Side-chain choices for a nanobody against an acyl-CoA thioesterase

An arginine on a β-strand, with leucine, valine and alanine just before it and histidine just after, marks this site on an acyl-CoA thioesterase from Propionibacteriales. Nearby lie a pair of phenylalanines and loops carrying more arginines.

Target sequence: MDALGHVNNGKYVDYLQDARVDFLFRTAADLGVDTLETGLLVARHEVQYRAPLRFRAEPVRIELWISEIRGAQFTVDYEILDVEPARTTYVEARTKLVPFDFKANRLRRITPEEREILSRLVGR

Starting nanobody (VHH): QLQLVESGGGLVQPGGSLRLSCEASGFTFSFYTMGWYRQAPGKQRELVAFIELSGRTTYADSVKGRFTISRDNAKNTVYLQMNSLRPEDTAIYYCATLNFDADDPSDETYYWGKGTPVTVSS

Backbone model:
Amino acid sequence: MDALGHVNNGKYVDYLQDARVDFLFRTAADLGVDTLETGLLVARHEVQYRAPLRFRAEPVRIELWISEIRGAQFTVDYEILDVEPARTTYVEARTKLVPFDFKANRLRRITPEEREILSRLVGR
Amino acid sequence: QLQLVESGGGLVQPGGSLRLSCEASGFTFSFYTMGWYRQAPGKQRELVAFIELSGRTTYADSVKGRFTISRDNAKNTVYLQMNSLRPEDTAIYYCATLNFDADDPSDETYYWGKGTPVTVSS
């Protein structure tokens, strides 16, 4: 955070990355599939800053869900917003993730097991 | 319109160094993973390195420790510093970014630059 009490843009990226890892890790660990934790490449990450967020004691809420699953990629959507009832949206973001085979050093398809996990996380 | 323009290739002796640059336009560069691929005559195009938005890097085993990928988002530019060059590094080097609309890696289309040739020869 900068000294003027605003969360800088780099910190949002870190917060969203941490939330995504936790989101996927919890579901993958419960089902015994660990490739979603270590075998993904971020192909693209888009961020839209809707309102400035000042540093504050009150928590914000990060909501995230899977919005699209294809043969070799999937998309995580995010919002950073106020806790109810004042639902100001501060940040909207979208991450496209692709499976990567680090042994073969190449892109790969989503496995049936990975697809099953991701499908349980489809939302909104 | 998306464009990737490579530069910095040339003729160099074994053990020498080159720095390749790729200037990007037509998209929000800071949102994309950028990469370098290469294709030697008669061979398939192969991954050299890529750099994610976070700065995380991935290298082919054949170039680890010798090549360094980096990016400057303010200049919309990705770099490949190539040290300790070998004759086997002779190839056309292509800048690339991933196509987000691919359904299948075999059908996946990258956006490619025109390439910059590198020749490593005594």

All structures and binding effects here are computed, not measured. Numbering runs sequentially along each chain, without an antibody scheme.

In the starting model, the binder's CDR1 makes backbone hydrogen bonds with target Ala43 and His45, on either side of that arginine, Arg44. CDR2 covers target Leu41, Phe100 and Phe102, while CDR3 reaches the target loops around Arg70 and Arg109. Each candidate is made from the best design so far and compared with it.

1. With Y32I and R56V, predicted affinity falls. Binder Tyr32 lies against target Arg44 and hydrogen-bonds to it, whereas binder Arg56 only grazes target Gln17. An isoleucine side chain cannot make that bond, a plausible cost, but the candidate has no reliable pose to confirm it.

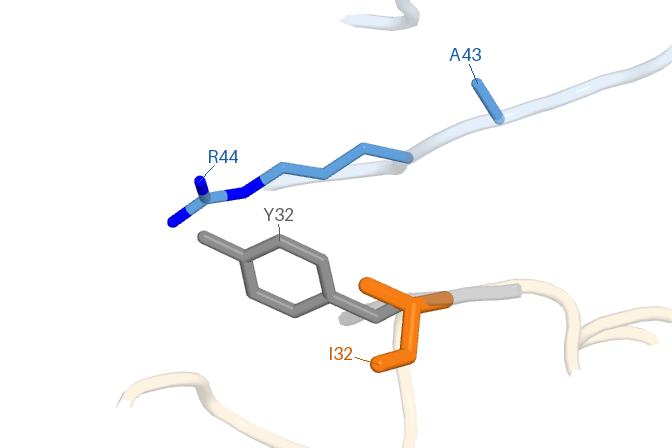
Y32I beside target Ala43 and Arg44, with the old side chain gray, the new one orange and target residues blue. These views use one predicted model apiece and draw its polar contacts as dashes; the discussion ignores those that don't recur across predictions.

2. T33V with D101Y is predicted to be strongly deleterious. Valine lacks the hydroxyl that binder Thr33 offers to the backbone of target Val42, and tyrosine adds bulk where binder Asp101 skims target Arg70, Gln73 and Lys96. No dependable complex emerges, and the blame cannot be assigned from this pair alone.

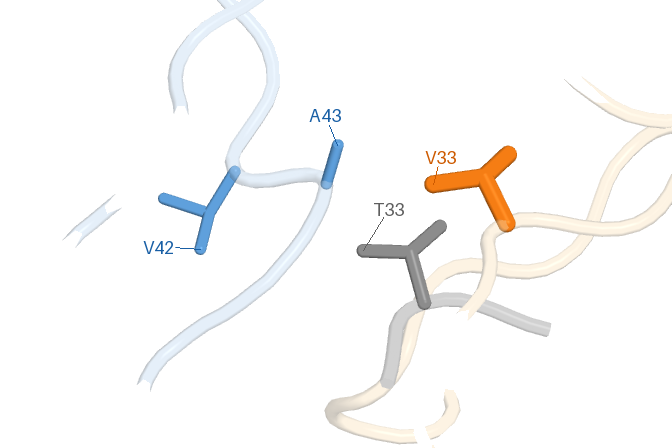
T33V beside target Val42 and Ala43.

3. The predicted effect of Y32D and Y59L is negative. Aspartate might seem a natural partner for target Arg44, but it lacks the reach and broad surface of binder Tyr32. Binder Tyr59 hardly meets target Asn105, making position 32 the likelier cause, although the new arrangement is uncertain.

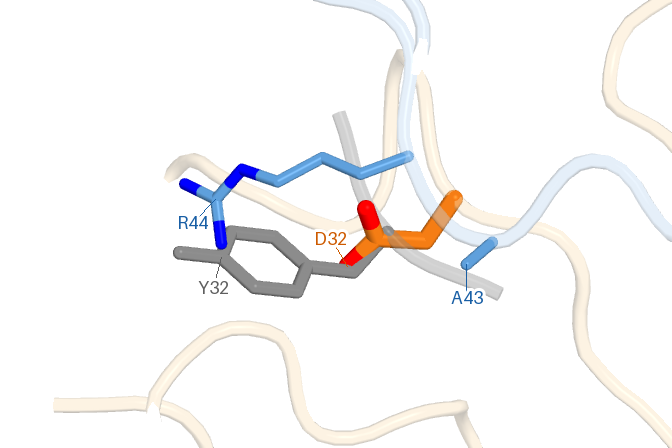
Y32D near target Ala43 and Arg44.

4. The candidate carrying F50E and T58L is a far poorer predicted binder. Binder Phe50 rests on target Leu41 and Phe100, and binder Thr58 on target Phe102. The candidate cannot be placed with confidence, but burying a carboxylate in this hydrophobic patch would probably be costly.

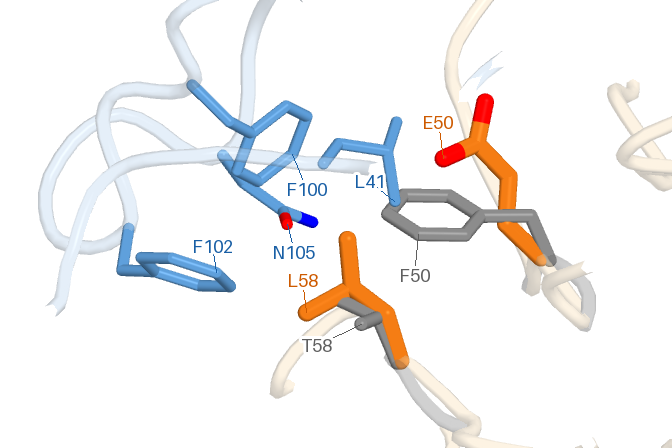
F50E and T58L, laid onto the earlier design's pose, with target Leu41, Phe100, Phe102 and Asn105.

5. With E52D and D103F, predicted affinity decreases. Binder Glu52 touches target Leu41 and hydrogen-bonds to the Val42 backbone, which the shorter aspartate may not reach. Phenylalanine also cannot keep the salt bridge from binder Asp103 to target Arg70. Without a trustworthy pose, either explanation remains open.

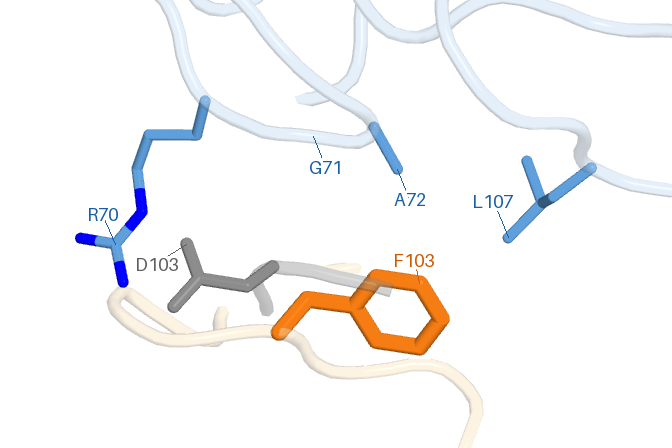
D103F, laid onto the earlier design's pose, among target Arg70, Gly71, Ala72 and Leu107.

6. F31N with F100N is predicted to be neutral. Binder Asn31 keeps the backbone bond to target His45 but loses contact with Glu46. Binder Asn100 gives up packing on target Ala43 and a backbone bond to Lys96, while gaining a hydrogen bond to Arg44. These changes may offset each other, and neither ring appears essential.

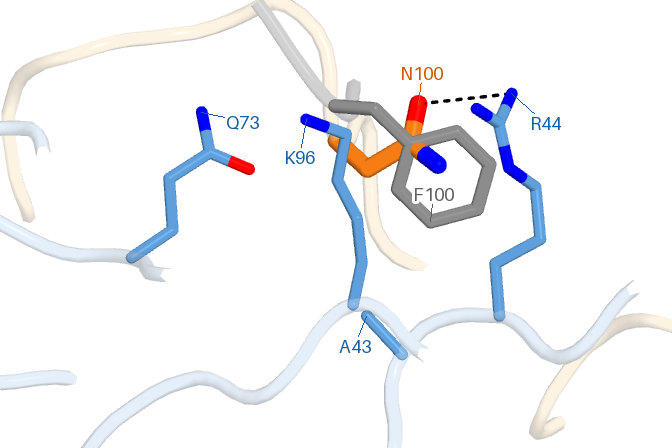
F100N among target Ala43, Arg44, Gln73 and Lys96.

7. Pairing E52V with F100L gives a poorer predicted binder. Valine cannot reproduce the hydrogen bond from binder Glu52 to target Val42, while leucine keeps binder position 100 hydrophobic. Since that position has just tolerated asparagine, suspicion falls on E52V, though there is no convincing pose to check.

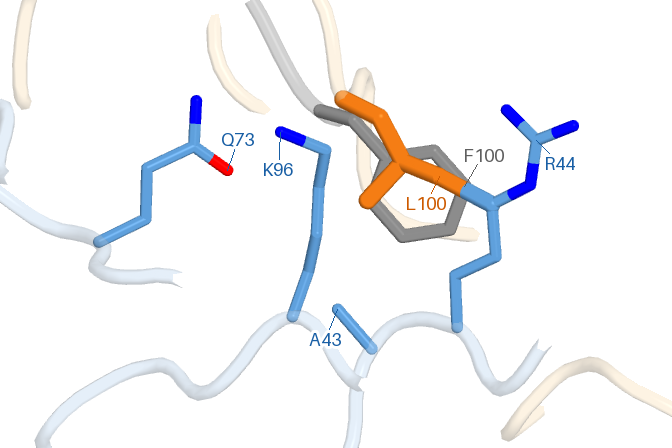
F100L with target Ala43, Arg44, Gln73 and Lys96.

8. Y59T and F100N leave predicted affinity about unchanged. Binder position 59 loses its faint touch on target Asn105, and binder Asn100 retains only a backbone bond to target Gln73. The lost contacts seem to matter little. The starting sequence remains the best design so far.

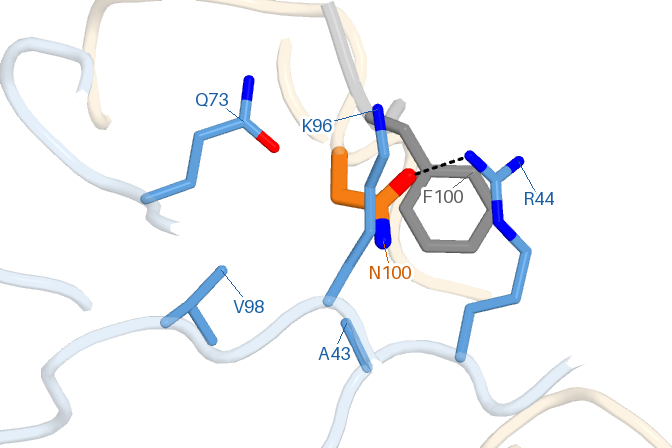
F100N near target Ala43, Arg44, Gln73, Lys96 and Val98.

9. With T58Y and A102K, predicted affinity rises sharply. Where threonine simply touches target Phe102, binder Tyr58 also hydrogen-bonds to its backbone, and both contacts and hydrogen-bonds to target Asn105. Binder Lys102 just keeps alanine's backbone bond to target Gln73, so the tyrosine's reach is an attractive explanation, though its effect is not isolated. Elsewhere, binder Phe50 gains contact with target Phe102, and the salt bridges to target Arg70 and Arg109 disappear as Arg70 picks up packing and a backbone bond from CDR3. Both mutations are carried forward.

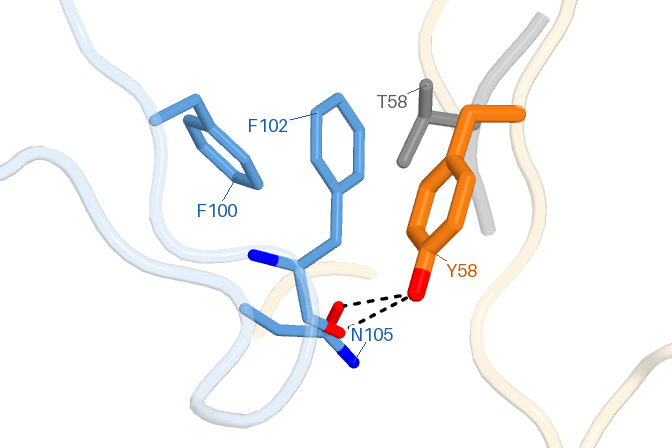
T58Y beside target Phe100, Phe102 and Asn105.

10. P105V and S106M have a strongly negative predicted effect. Binder Pro105 nestles against target Leu107, Arg108 and Arg109, whereas valine meets only Ala72. Binder Met106 finds no lasting partner where serine brushes target Leu107. Binder Tyr58, Asp103 and Thr109 lose contacts too, suggesting that the rigid proline helps shape CDR3 and seat the nanobody.

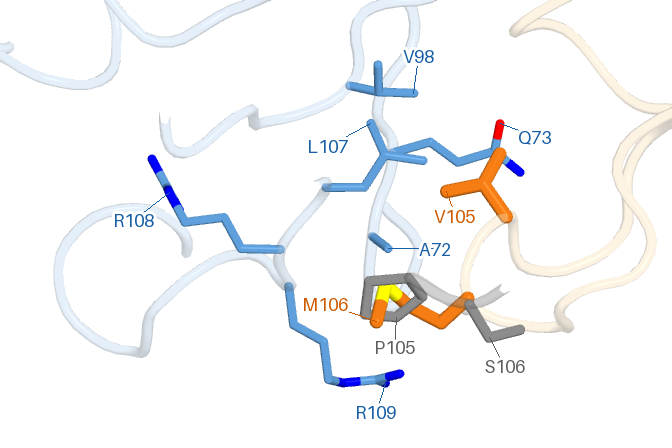
P105V and S106M, with the old binder laid onto the new pose, near target Ala72, Leu107, Arg108 and Arg109.

11. T33V together with F100L is predicted to be beneficial. Binder Val33 loses the hydrogen bond to target Val42 but keeps its backbone pairing with Ala43 and adds hydrophobic contact with Leu41. Binder Leu100 preserves the packing on target Ala43, Arg44 and Lys96 and adds a backbone bond to Gln73. Both are kept. The losses in candidates 2 and 7 may therefore reflect their partners, D101Y and E52V, although the background has also changed.

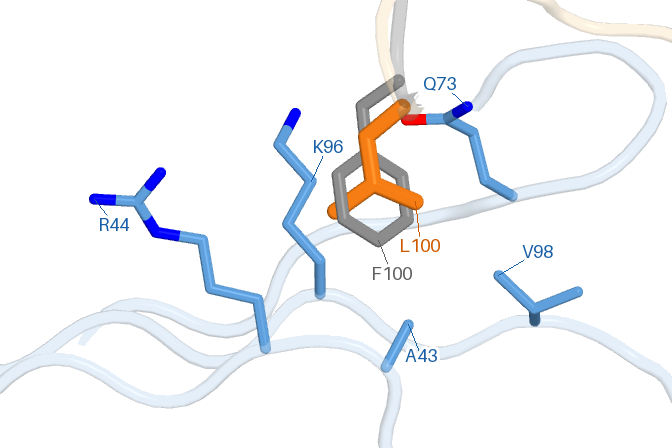
F100L among target Ala43, Arg44, Gln73, Lys96 and Val98.

12. With F50I and L53Q, predicted affinity increases. Binder Ile50 still covers target Leu41 and Phe100 but no longer reaches Phe102, and binder Gln53 lies against target His45 much as leucine does. The contacts do not explain the gain. This becomes the best design so far.

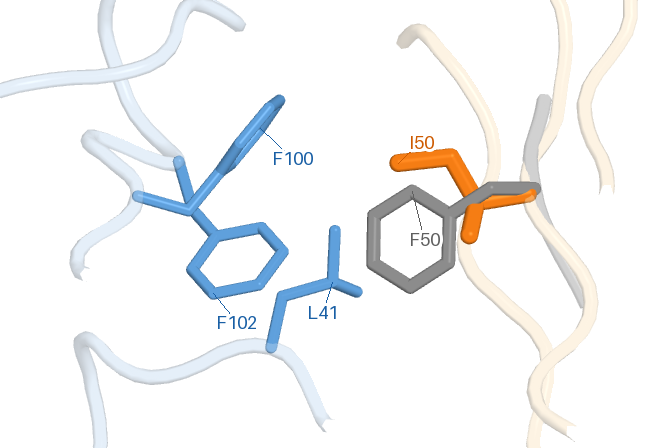
F50I beside target Leu41, Phe100 and Phe102.

13. The predicted effect of Y32Q and V33I is neutral. Binder Gln32 keeps a hydrogen bond to target Arg44 without the ring's packing, and binder Ile33 repeats valine's contacts, while binder Glu52 slips off target Leu41. There seems to be room for the extra carbon at position 33, but neither mutation is kept.

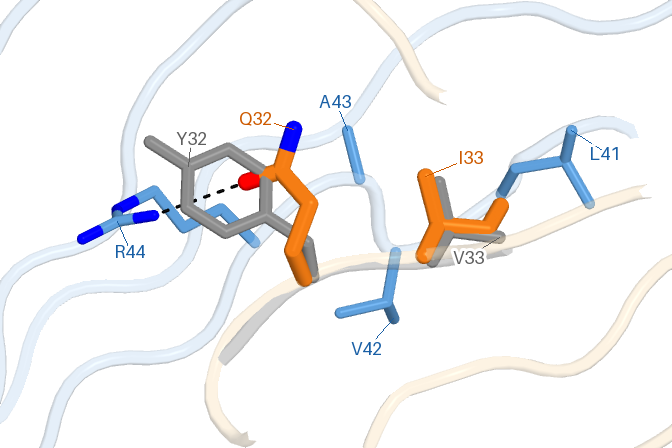
V33I and Y32Q along target Leu41, Val42, Ala43 and Arg44.

14. F31Q and S106K make little difference to predicted affinity. Binder Gln31 trades packing on target Arg44 for a hydrogen bond and keeps its contacts with His45 and Glu46. Binder Lys106 has no stable partner, where serine only skims target Leu107. Position 31 probably works mainly through its backbone bond, which survives the swap.

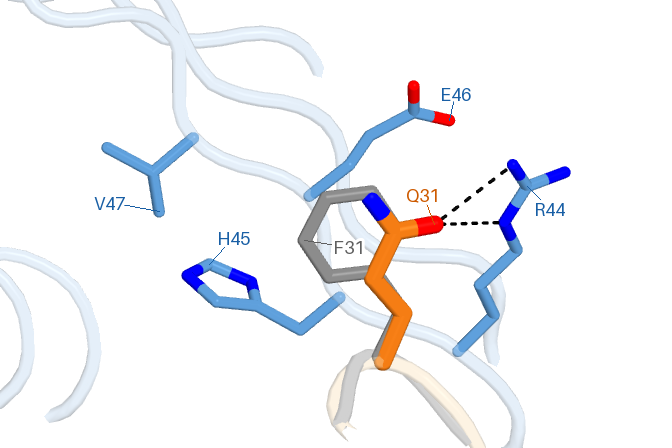
F31Q beside target Arg44, His45, Glu46 and Val47.

15. With Y32D and E52M, predicted affinity falls steeply. The mutations remove both the tyrosine on target Arg44 and the carboxylate that bonds to the target Val42 backbone. Losing both holds on the same strand may explain the size of the drop, but the modelled placement is too uncertain to tell.

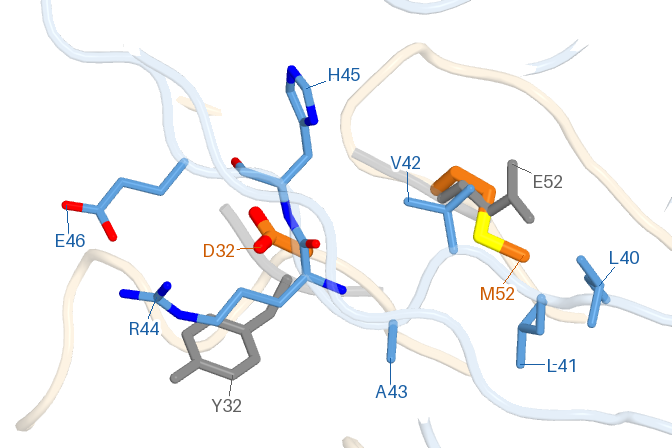
E52M and Y32D, laid onto the earlier design's pose, along target Leu40 through Glu46.

16. F31Q with Y32M is predicted to be neutral. Binder Gln31 leaves target Arg44 but keeps the His45 backbone bond, and binder Met32 lies along Arg44 without hydrogen bonding. Binder Val33 and Glu52 lose contact with target Leu41. Taken with candidate 13, this suggests that either packing or a hydrogen bond suffices at position 32, given enough reach. Neither mutation is kept.

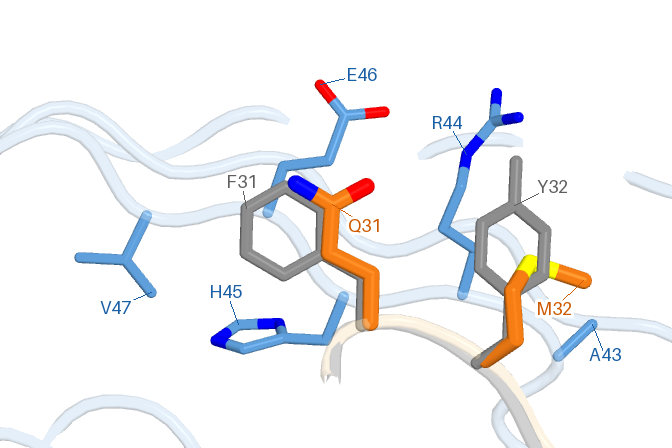
F31Q and Y32M near target Ala43 through Val47.

The best design overall is candidate 12, a far better predicted binder than the start, with a confidently modelled interface. It carries T33V, F50I, L53Q, T58Y, F100L and A102K.

Final sequence: QLQLVESGGGLVQPGGSLRLSCEASGFTFSFYVMGWYRQAPGKQRELVAIIEQSGRTYYADSVKGRFTISRDNAKNTVYLQMNSLRPEDTAIYYCATLNLDKDDPSDETYYWGKGTPVTVSS

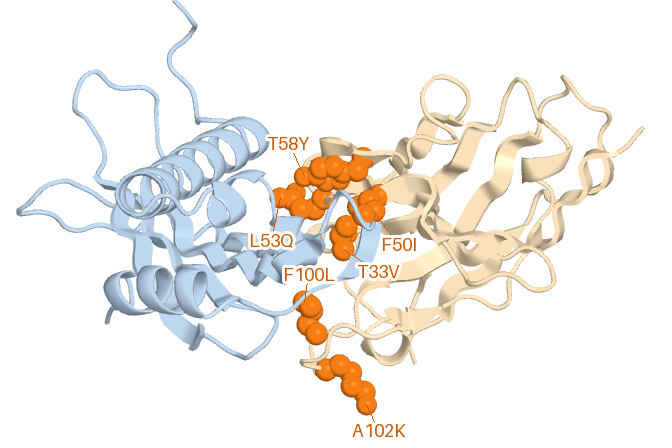
The whole final complex, with the target pale blue, the binder pale orange and side chains that differ from the start as orange spheres.

For this target, the predictions favor a binder that pairs its backbone with the strand at target Ala43 and His45 and covers the neighbouring hydrophobic patch. On the binder, that means valine or isoleucine at 33, isoleucine at 50 against target Leu41 and Phe100, and tyrosine at 58 against target Phe102. Glutamate is preferred at binder position 52, where it reaches the target Val42 backbone, and position 32 suits a side chain long enough to engage target Arg44, such as tyrosine, glutamine or methionine.

In CDR3, the predictions favor Pro105 against target Leu107 through Arg109, along with backbone bonds to target Arg70 and Gln73. Binder positions 31 and 100 accept varied side chains, and the starting salt bridges appear dispensable. Because the mutations come in pairs, individual verdicts remain inferences, but the binder changes to avoid are aspartate or isoleucine at 32, a negative charge at 50, replacement of Glu52, tyrosine at 101 and loss of Pro105.